# Design review: a minibinder against a nuclear transport factor 2 family protein

The target was a nuclear transport factor 2 family protein from Alphaproteobacteria.

Target sequence: MLWPPRPVSPRHPLSPIGAPAPDPEAVMKSKAEILQSVIDVWCKDQDIDAVLEHLTEDVVWHYSAITQPPKVGHAGAREFLTAYKAKVRNPNWRIFRMAEAGNALFVEGVDSFDTADGHHVSVPYMGILEFEGERISAWRDYFDRGVADRGATGEALPDYALPLLDRKPVLSAS

Starting binder sequence: SERIEELRRQIAEVERQMRAILEEGGDPEASFIDSPPPSPDNPPSYQALRFLLERKQRELREALQ

Predicted starting complex, target first:
């Protein structure tokens, strides 16, 4: 009895196709390292131009959850950061947890600052940053806006929320 | 009492600020986060004022008990 030859199955693993080895000195920054850089330039100097260098030219920034249209491009991001800088003193932006999924970085953190009229505000939040190479191409911040609004009137976070701020951050200003 | 009079005065001022924002075409949905670009007069957002008003009204009710 004649058995046919085994059919040739397509092989999948991908074979190297002669691409040069990566340059061992060409080390790309991680998503966490990029976010750390943004935290540093914002918290130390509120340096808007330095923040923009980490954003793609076509960035889409949902800075206020889904409650407002996003800021688009460097012009949009600059508009938001300029307004925010005018209202905020002594930013203390901390990240407590992170997770990566594909081109995205998911974070849990707090945005803490003083208002120009002397109220201390802490806004717990979660965020999603999507990356194209070493630049942020999409940024979505999710939080309770009422926490920010109450804090801006001098209202403290409720006592049950305070332990969330005592956690050791994985990212904070250097 | 002096506390009740001060609370009434504070409530009236907050209500005046909220009305002034609306008379100037301001957004009653505006939050601290969404505030427009800075100006020489950088007033509180309408929503921040709304929460402040609610707090002062509660304090007045408690003081009148």
């Amino acid at each position: 009895m004649l058995w046919p030859p085994r059919p040739v199955s397509p092989r999948h693993p991908l074979s190297p196709i002669g691409a040069p080895a990566p340059d061992p000195e060409a080390v790309m920054k991680s998503k966490a390292e990029i976010l750390q850089s943004v935290i540093d330039v914002w918290c130390k100097d509120q340096d808007i131009d330095a923040v923009l260098e980490h954003l793609t030219e076509d960035v889409v920034w949902h800075y206020s959850a889904i409650t407002q249209p996003p800021k688009v491009g460097h012009a949009g991001a600059r508009e938001f950061l300029t307004a925010y800088k005018a209202k905020v003193r002594n930013p203390n932006w901390r990240i407590f947890r992170m997770a990566e999924a594909g081109n995205a970085l998911f974070v849990e953190g707090v945005d803490s600052f003083d208002t120009a009229d002397g109220h201390h505000v802490s806004v717990p939040y979660m965020g999603i940053l999507e990356f194209e190479g070493e630049r942020i191409s999409a940024w979505r911040d999710y939080f309770d806006r009422g926490v920010a609004d109450r804090g801006a009137t001098g209202e403290a976070l409720p006592d049950y929320a305070l332990p969330l701020l005592d956690r050791k951050p994985v990212l904070s200003a250097s | 009492s002096e506390r009740i009079e001060e609370l009434r005065r504070q409530i009236a001022e907050v209500e005046r600020q909220m009305r002034a924002i609306l008379e100037e075409g301001g957004d009653p949905e505006a939050s601290f986060i969404d505030s427009p670009p800075p100006s020489p007069d950088n007033p509180p957002s309408y929503q921040a004022l709304r929460f402040l008003l609610e707090r002062k009204q509660r304090e007045l009710r408690e003081a009148l008990q």

All structures and effects on binding described here were computed, not measured.

## The second helix and the loop before it

The first variant put aspartate in place of Ala48, a residue of the binder's second helix that only grazed target Asp149 and Thr153. According to the model, this likely diminished binding severely, and the starting design remained the current lead. The variant could not be placed reliably on the target, possibly because the new carboxylate repelled Asp149.

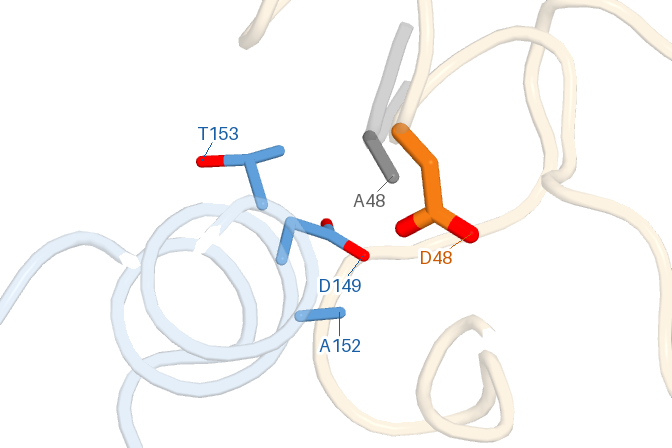
Aspartate (orange) in place of Ala48 (gray), overlaid on the earlier pose, with target Asp149, Ala152 and Thr153 (blue). In every panel, a dashed line is a polar contact in that particular model; the discussion ignores those that don't recur across predictions.

In the binder's loop, isoleucine went in place of Pro36, which lightly brushed target Ala83. The variant was expected to bind about as well as the current lead and was not kept. Isoleucine made the same marginal contact, suggesting that its hydrophobic surface found little use here.

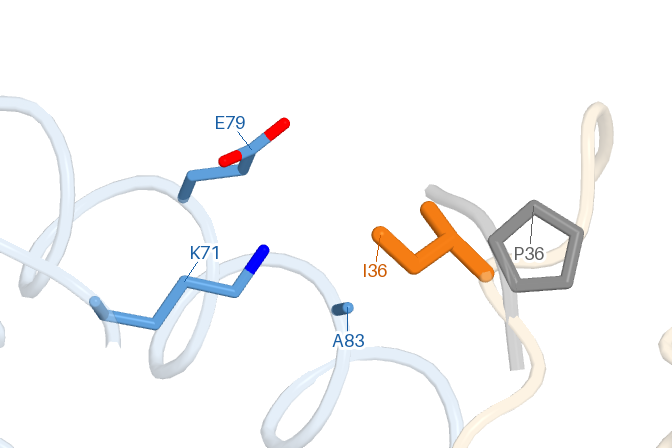
Isoleucine in place of Pro36, with target Lys71, Glu79 and Ala83.

Arginine was evaluated in place of loop residue Glu29, which had a backbone hydrogen bond to target Arg145. This binder was predicted to bind about as strongly as the current lead, and glutamate stayed. Arg29 only skimmed Arg145, while binder Asp34 gained a hydrogen bond to target Gln68. The charge at position 29 seemed to matter little.

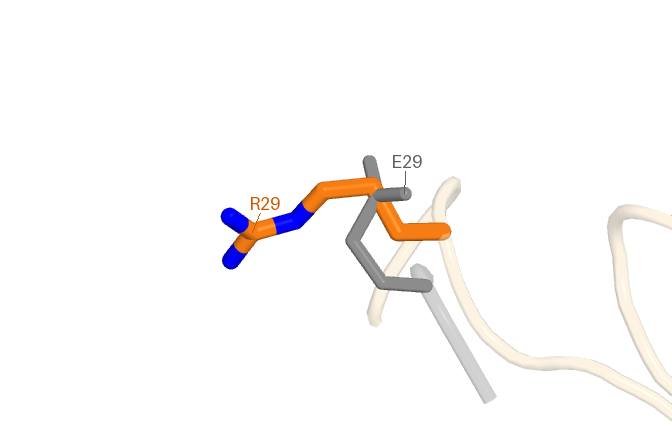
Arginine in place of Glu29, with no target residue near enough to draw.

## The aromatic pocket and its rim

The next substitution was tyrosine in place of Ile33, a loop residue lying against target Tyr63, Phe143 and Ala148. Against the current lead, predicted binding was stronger, and Tyr33 was carried forward. The ring kept those contacts and added target Tyr84, which binder Phe32 now also touched. A larger aromatic side chain probably filled this ring-lined pocket better.

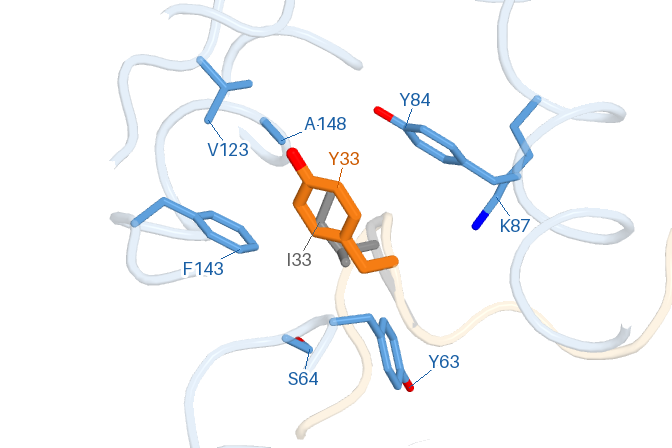
Tyrosine in place of Ile33, with target Tyr63, Tyr84, Phe143 and Ala148.

Binder Asp34 formed hydrogen bonds to target Tyr63 and Gln68 and a salt bridge with target Arg145. With phenylalanine in place of Asp34, the binder underperformed the current lead in the prediction and was dropped. The ring rested against all three residues but lost the polar bonds, which this rim appeared to prefer. A new salt bridge from binder Glu29 to Arg145 did not make up the difference.

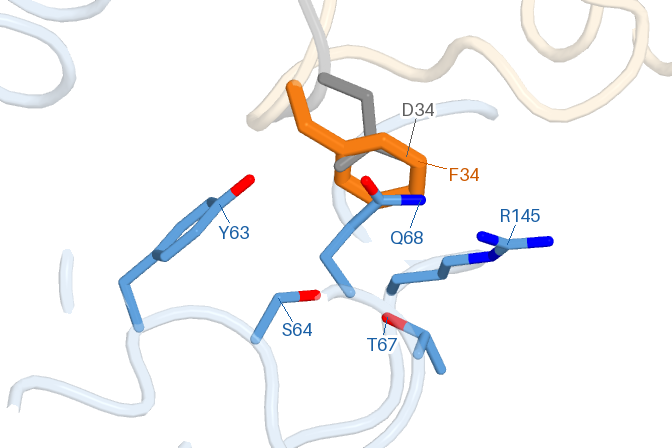
Phenylalanine in place of Asp34, with target Tyr63, Gln68 and Arg145.

Lysine was tried in place of Phe32, which nestled among target Tyr84, Lys87, Val88, Phe113, Ala148 and Ala152 and made backbone hydrogen bonds to Lys87 and Asp149. The variant behaved in the model as a severely compromised binder and was discarded. No dependable bound structure emerged. Lysine presumably gave up the ring's packing while bringing a positive charge into a largely nonpolar site beside Lys87.

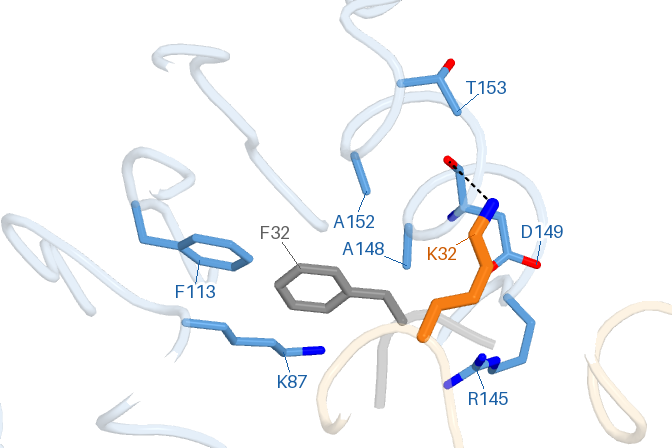
Lysine in place of Phe32, with target Lys87, Phe113, Ala148 and Ala152.

Another variant had arginine in place of Tyr33, whose ring contacted target Tyr63, Tyr84, Phe143 and Ala148. By the model's account, this likely diminished binding, so tyrosine stayed. Arginine did find target partners, including salt bridges with Asp111 and Asp141 and hydrogen bonds to Tyr84 and the Tyr63 backbone. Stripping water from a charged group in this pocket may have cost more than those bonds returned.

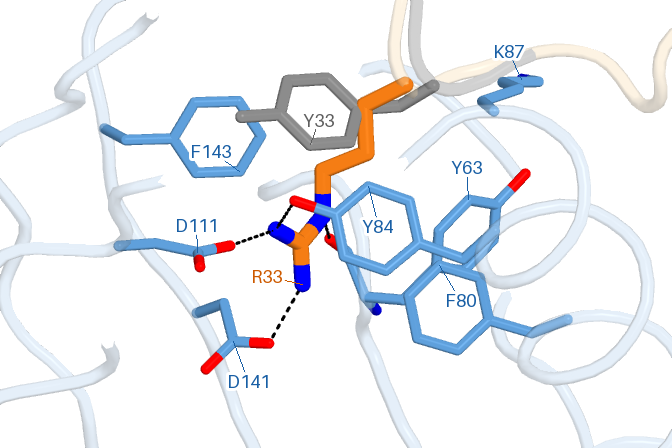
Arginine in place of Tyr33, with target Tyr63, Tyr84, Asp111 and Asp141.

## Around target Asp149 and the neighboring pocket

Serine went in place of Ala48, which by then sat against target Asp149. This variant was expected to bind more tightly than the current lead and succeeded it. Ser48 kept the contact and added hydrogen bonds with Asp149, involving both side chain and backbone. A small, uncharged residue seemed to suit the spot, although this comparison did not establish that the new bonds caused the gain.

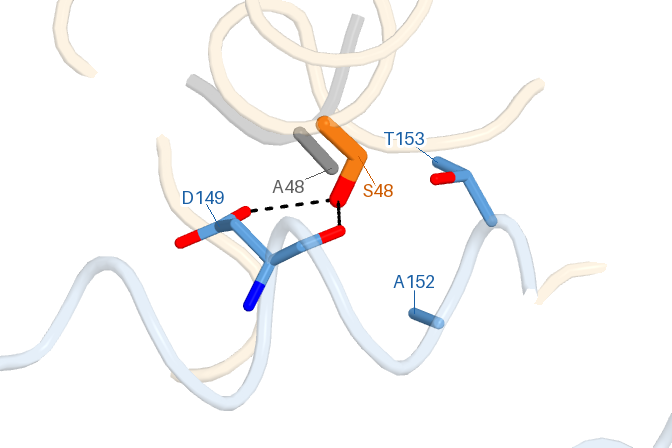
Serine in place of Ala48, with target Asp149, Ala152 and Thr153.

Tyrosine was evaluated in place of Pro44, a loop residue with no consistent target contact. This binder was predicted to bind more strongly than the current lead, and Tyr44 was retained. It formed a hydrogen bond to target Asp117 and leaned on both Asp117 and Thr153, while binder Tyr33 gained contacts with target Tyr63 and Phe80. The longer side chain probably helped by widening the interface.

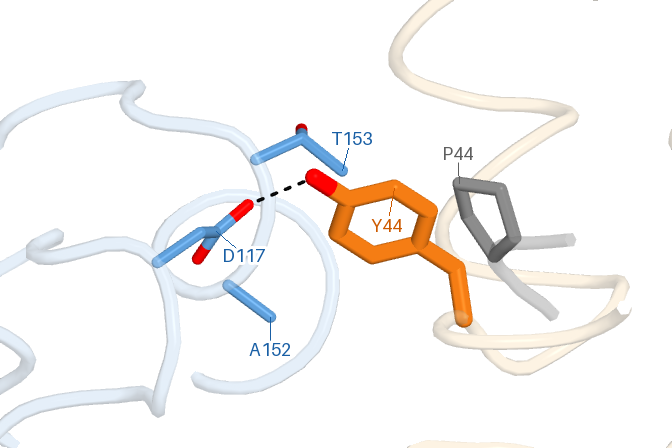
Tyrosine in place of Pro44, with target Asp117, Ala152 and Thr153.

A reversion put isoleucine in place of Tyr33, which now touched target Tyr63, Phe80, Tyr84, Val123, Phe143 and Ala148 and hydrogen-bonded to Asp111. Relative to the current lead, computed binding was weaker, so Tyr33 remained. Isoleucine gained a backbone hydrogen bond to target Lys87 but lost Phe80, Tyr84, Val123 and Asp111. This supported the idea that the pocket rewarded tyrosine's reach, and perhaps its hydroxyl.

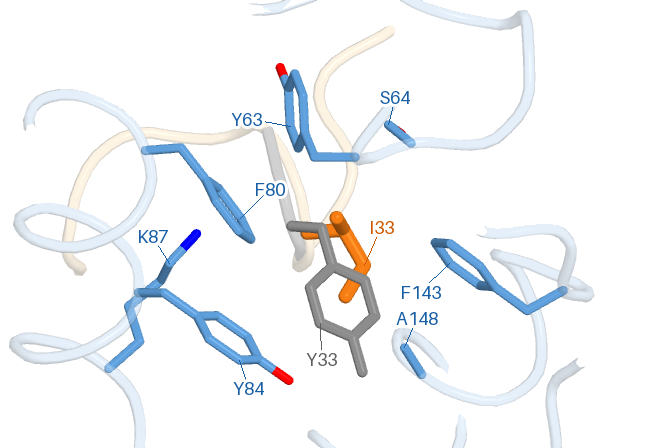
Isoleucine in place of Tyr33, with target Tyr63, Phe80, Tyr84 and Phe143.

Binder Ser48 was hydrogen-bonded to target Asp149. With proline in place of Ser48, the binder roughly matched the current lead in predicted binding, and serine was kept. Proline still touched Asp149, but the hydrogen bonds to it from positions 48 and 45 of the binder disappeared. Those bonds therefore looked dispensable when a compact, neutral residue filled the space.

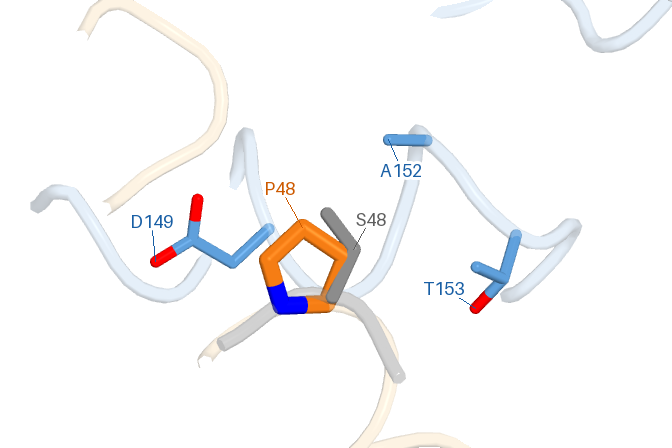
Proline in place of Ser48, with target Asp149, Ala152 and Thr153.

Farther along the second helix, alanine went in place of Arg55, which hydrogen-bonded to target Thr153 and formed a salt bridge with target Glu155. The variant was modelled as a compromised binder and was set aside. Alanine made no lasting target contact, suggesting that this position needed arginine's length and charged tip to reach its partners.

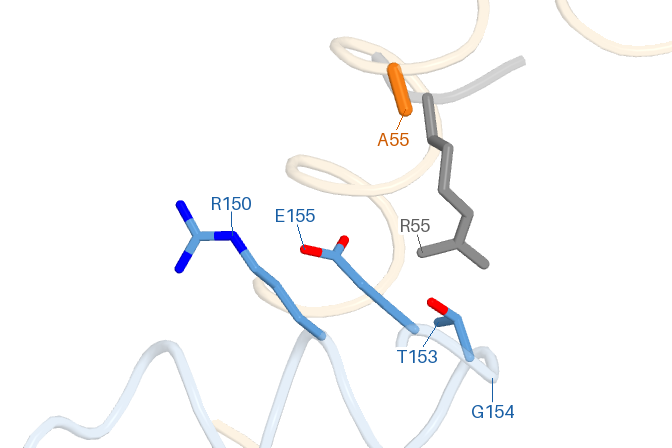
Alanine in place of Arg55, with target Arg150, Thr153, Gly154 and Glu155.

Another reversion put alanine in place of Ser48, the hydrogen-bonding partner of target Asp149. From what the model showed, this likely had no appreciable effect on binding, and Ser48 stayed. Alanine touched Asp149 without those bonds. Serine's earlier advantage thus did not reappear in a binder carrying Tyr44, and the contacts did not explain why.

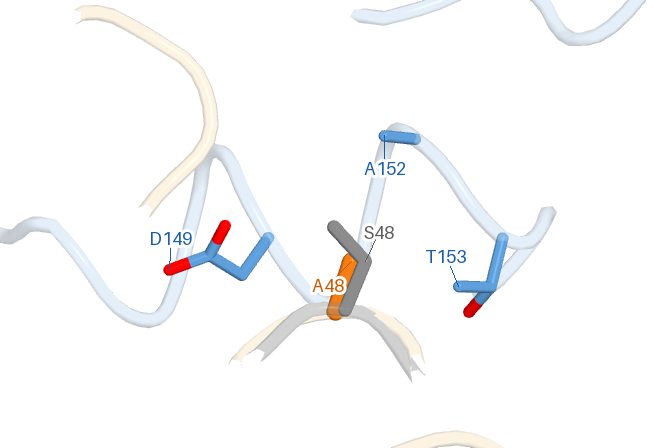
Alanine in place of Ser48, with target Asp149, Ala152 and Thr153.

## The loop beside target Lys87

Histidine was tried in place of Phe32, whose ring lay among target Tyr84, Lys87, Val88, Phe113, Ala148 and Ala152. The variant was expected to bind less tightly than the current lead and was not adopted. Histidine preserved the backbone hydrogen bonds to target Lys87 and Asp149 but lost touch with Tyr84 and Val88. A smaller, more polar ring apparently served this hydrophobic site only in part.

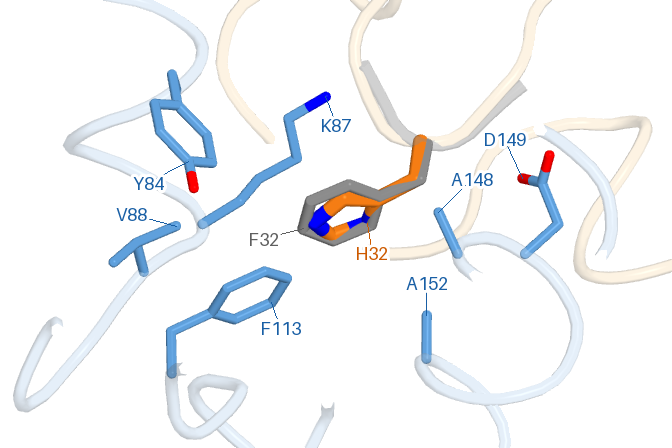
Histidine in place of Phe32, with target Tyr84, Lys87, Val88 and Phe113.

Valine was evaluated in place of Ser35, which hydrogen-bonded to target Lys87. This binder was computed to bind about as strongly as the current lead, so serine remained. Valine met target Tyr63, Lys71, Glu79, Phe80 and Ala83, while binder Tyr33 lost its contacts with Tyr63 and Phe80. The loop seemed to have traded one set of interactions for another of similar worth.

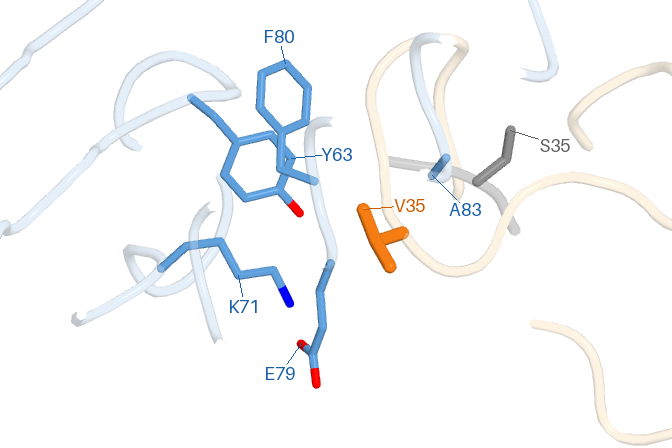
Valine in place of Ser35, with the earlier binder overlaid on the new pose and target Tyr63, Lys71, Glu79, Phe80 and Ala83 drawn.

## The helix face opposite target Asp149 and Arg150

Leucine went in place of Phe51, which lay across target Gly146, Asp149 and Arg150. Compared with the current lead, predicted binding was stronger, and Leu51 was carried forward. Leucine kept Asp149 and Arg150 but gave up Gly146, while binder Ser31 gained a hydrogen bond to Asp149 and packing against target Arg145. The smaller side chain may have let the binder seat better, though its own contacts did not explain the gain.

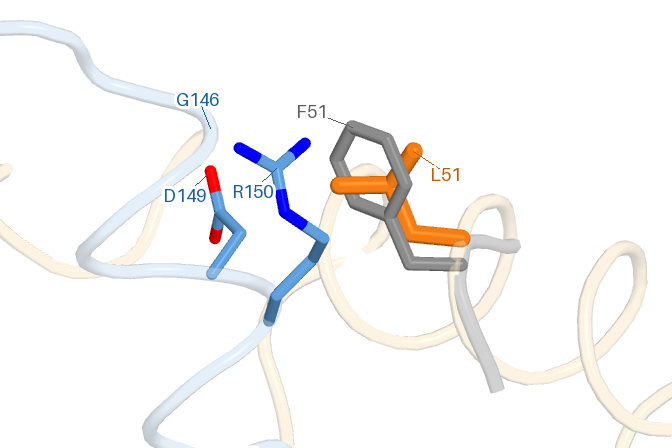
Leucine in place of Phe51, with target Gly146, Asp149 and Arg150.

Binder Ser48 still held its hydrogen bonds to target Asp149. With aspartate in place of Ser48, the binder was predicted to underperform the current lead, and the substitution was rejected. Asp48 set its negative charge close to that of Asp149, which lost its hydrogen bonds with binder positions 45 and 48. Repulsion was the likely cause, consistent with the earlier aspartate variant.

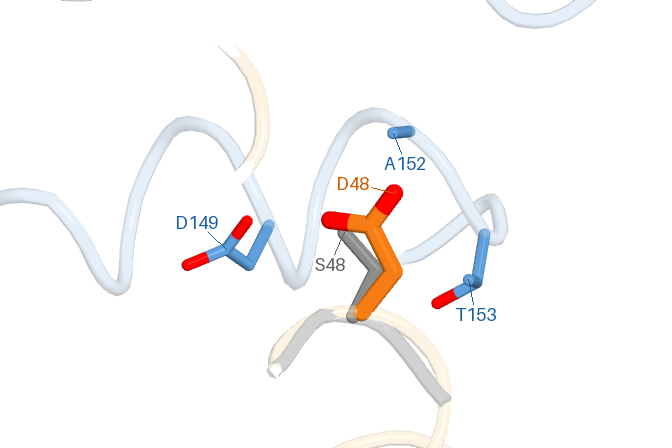
Aspartate in place of Ser48, with target Asp149, Ala152 and Thr153.

## The interface as a whole

The best design carried tyrosine in place of Ile33, tyrosine in place of Pro44, serine in place of Ala48 and leucine in place of Phe51. Its interface was modelled with confidence, and its predicted binding was far better than that of the starting design.

Final binder sequence: SERIEELRRQIAEVERQMRAILEEGGDPEASFYDSPPPSPDNPYSYQSLRLLLERKQRELREALQ

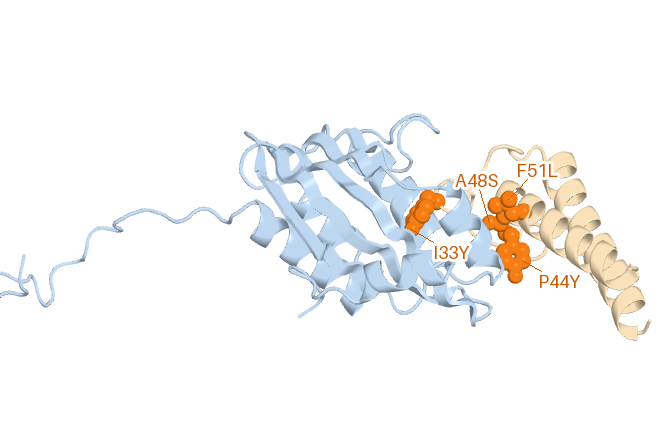
The final complex, with the target in pale blue, the binder in pale orange and the substituted side chains as orange spheres.

The predictions favored an aromatic pair at the center of the binder's loop: phenylalanine at 32 against target Val88 and Phe113, and tyrosine at 33 reaching target Tyr84, Phe143 and Asp111. Around that pair, they favored aspartate at 34 on the polar rim, tyrosine at 44 extending to target Asp117, and arginine at 55 pairing with target Thr153 and Glu155. On the second helix, leucine suited position 51 better than phenylalanine, and position 48 called for a small, uncharged residue, with serine, alanine and proline comparable once Tyr44 was present.

Binder positions 29, 35 and 36 each tolerated the one substitution tried, without benefit. The predictions argued against positive charge or smaller side chains at 32 and 33, a hydrophobic ring at 34, a short side chain at 55, and negative charge at 48 beside target Asp149.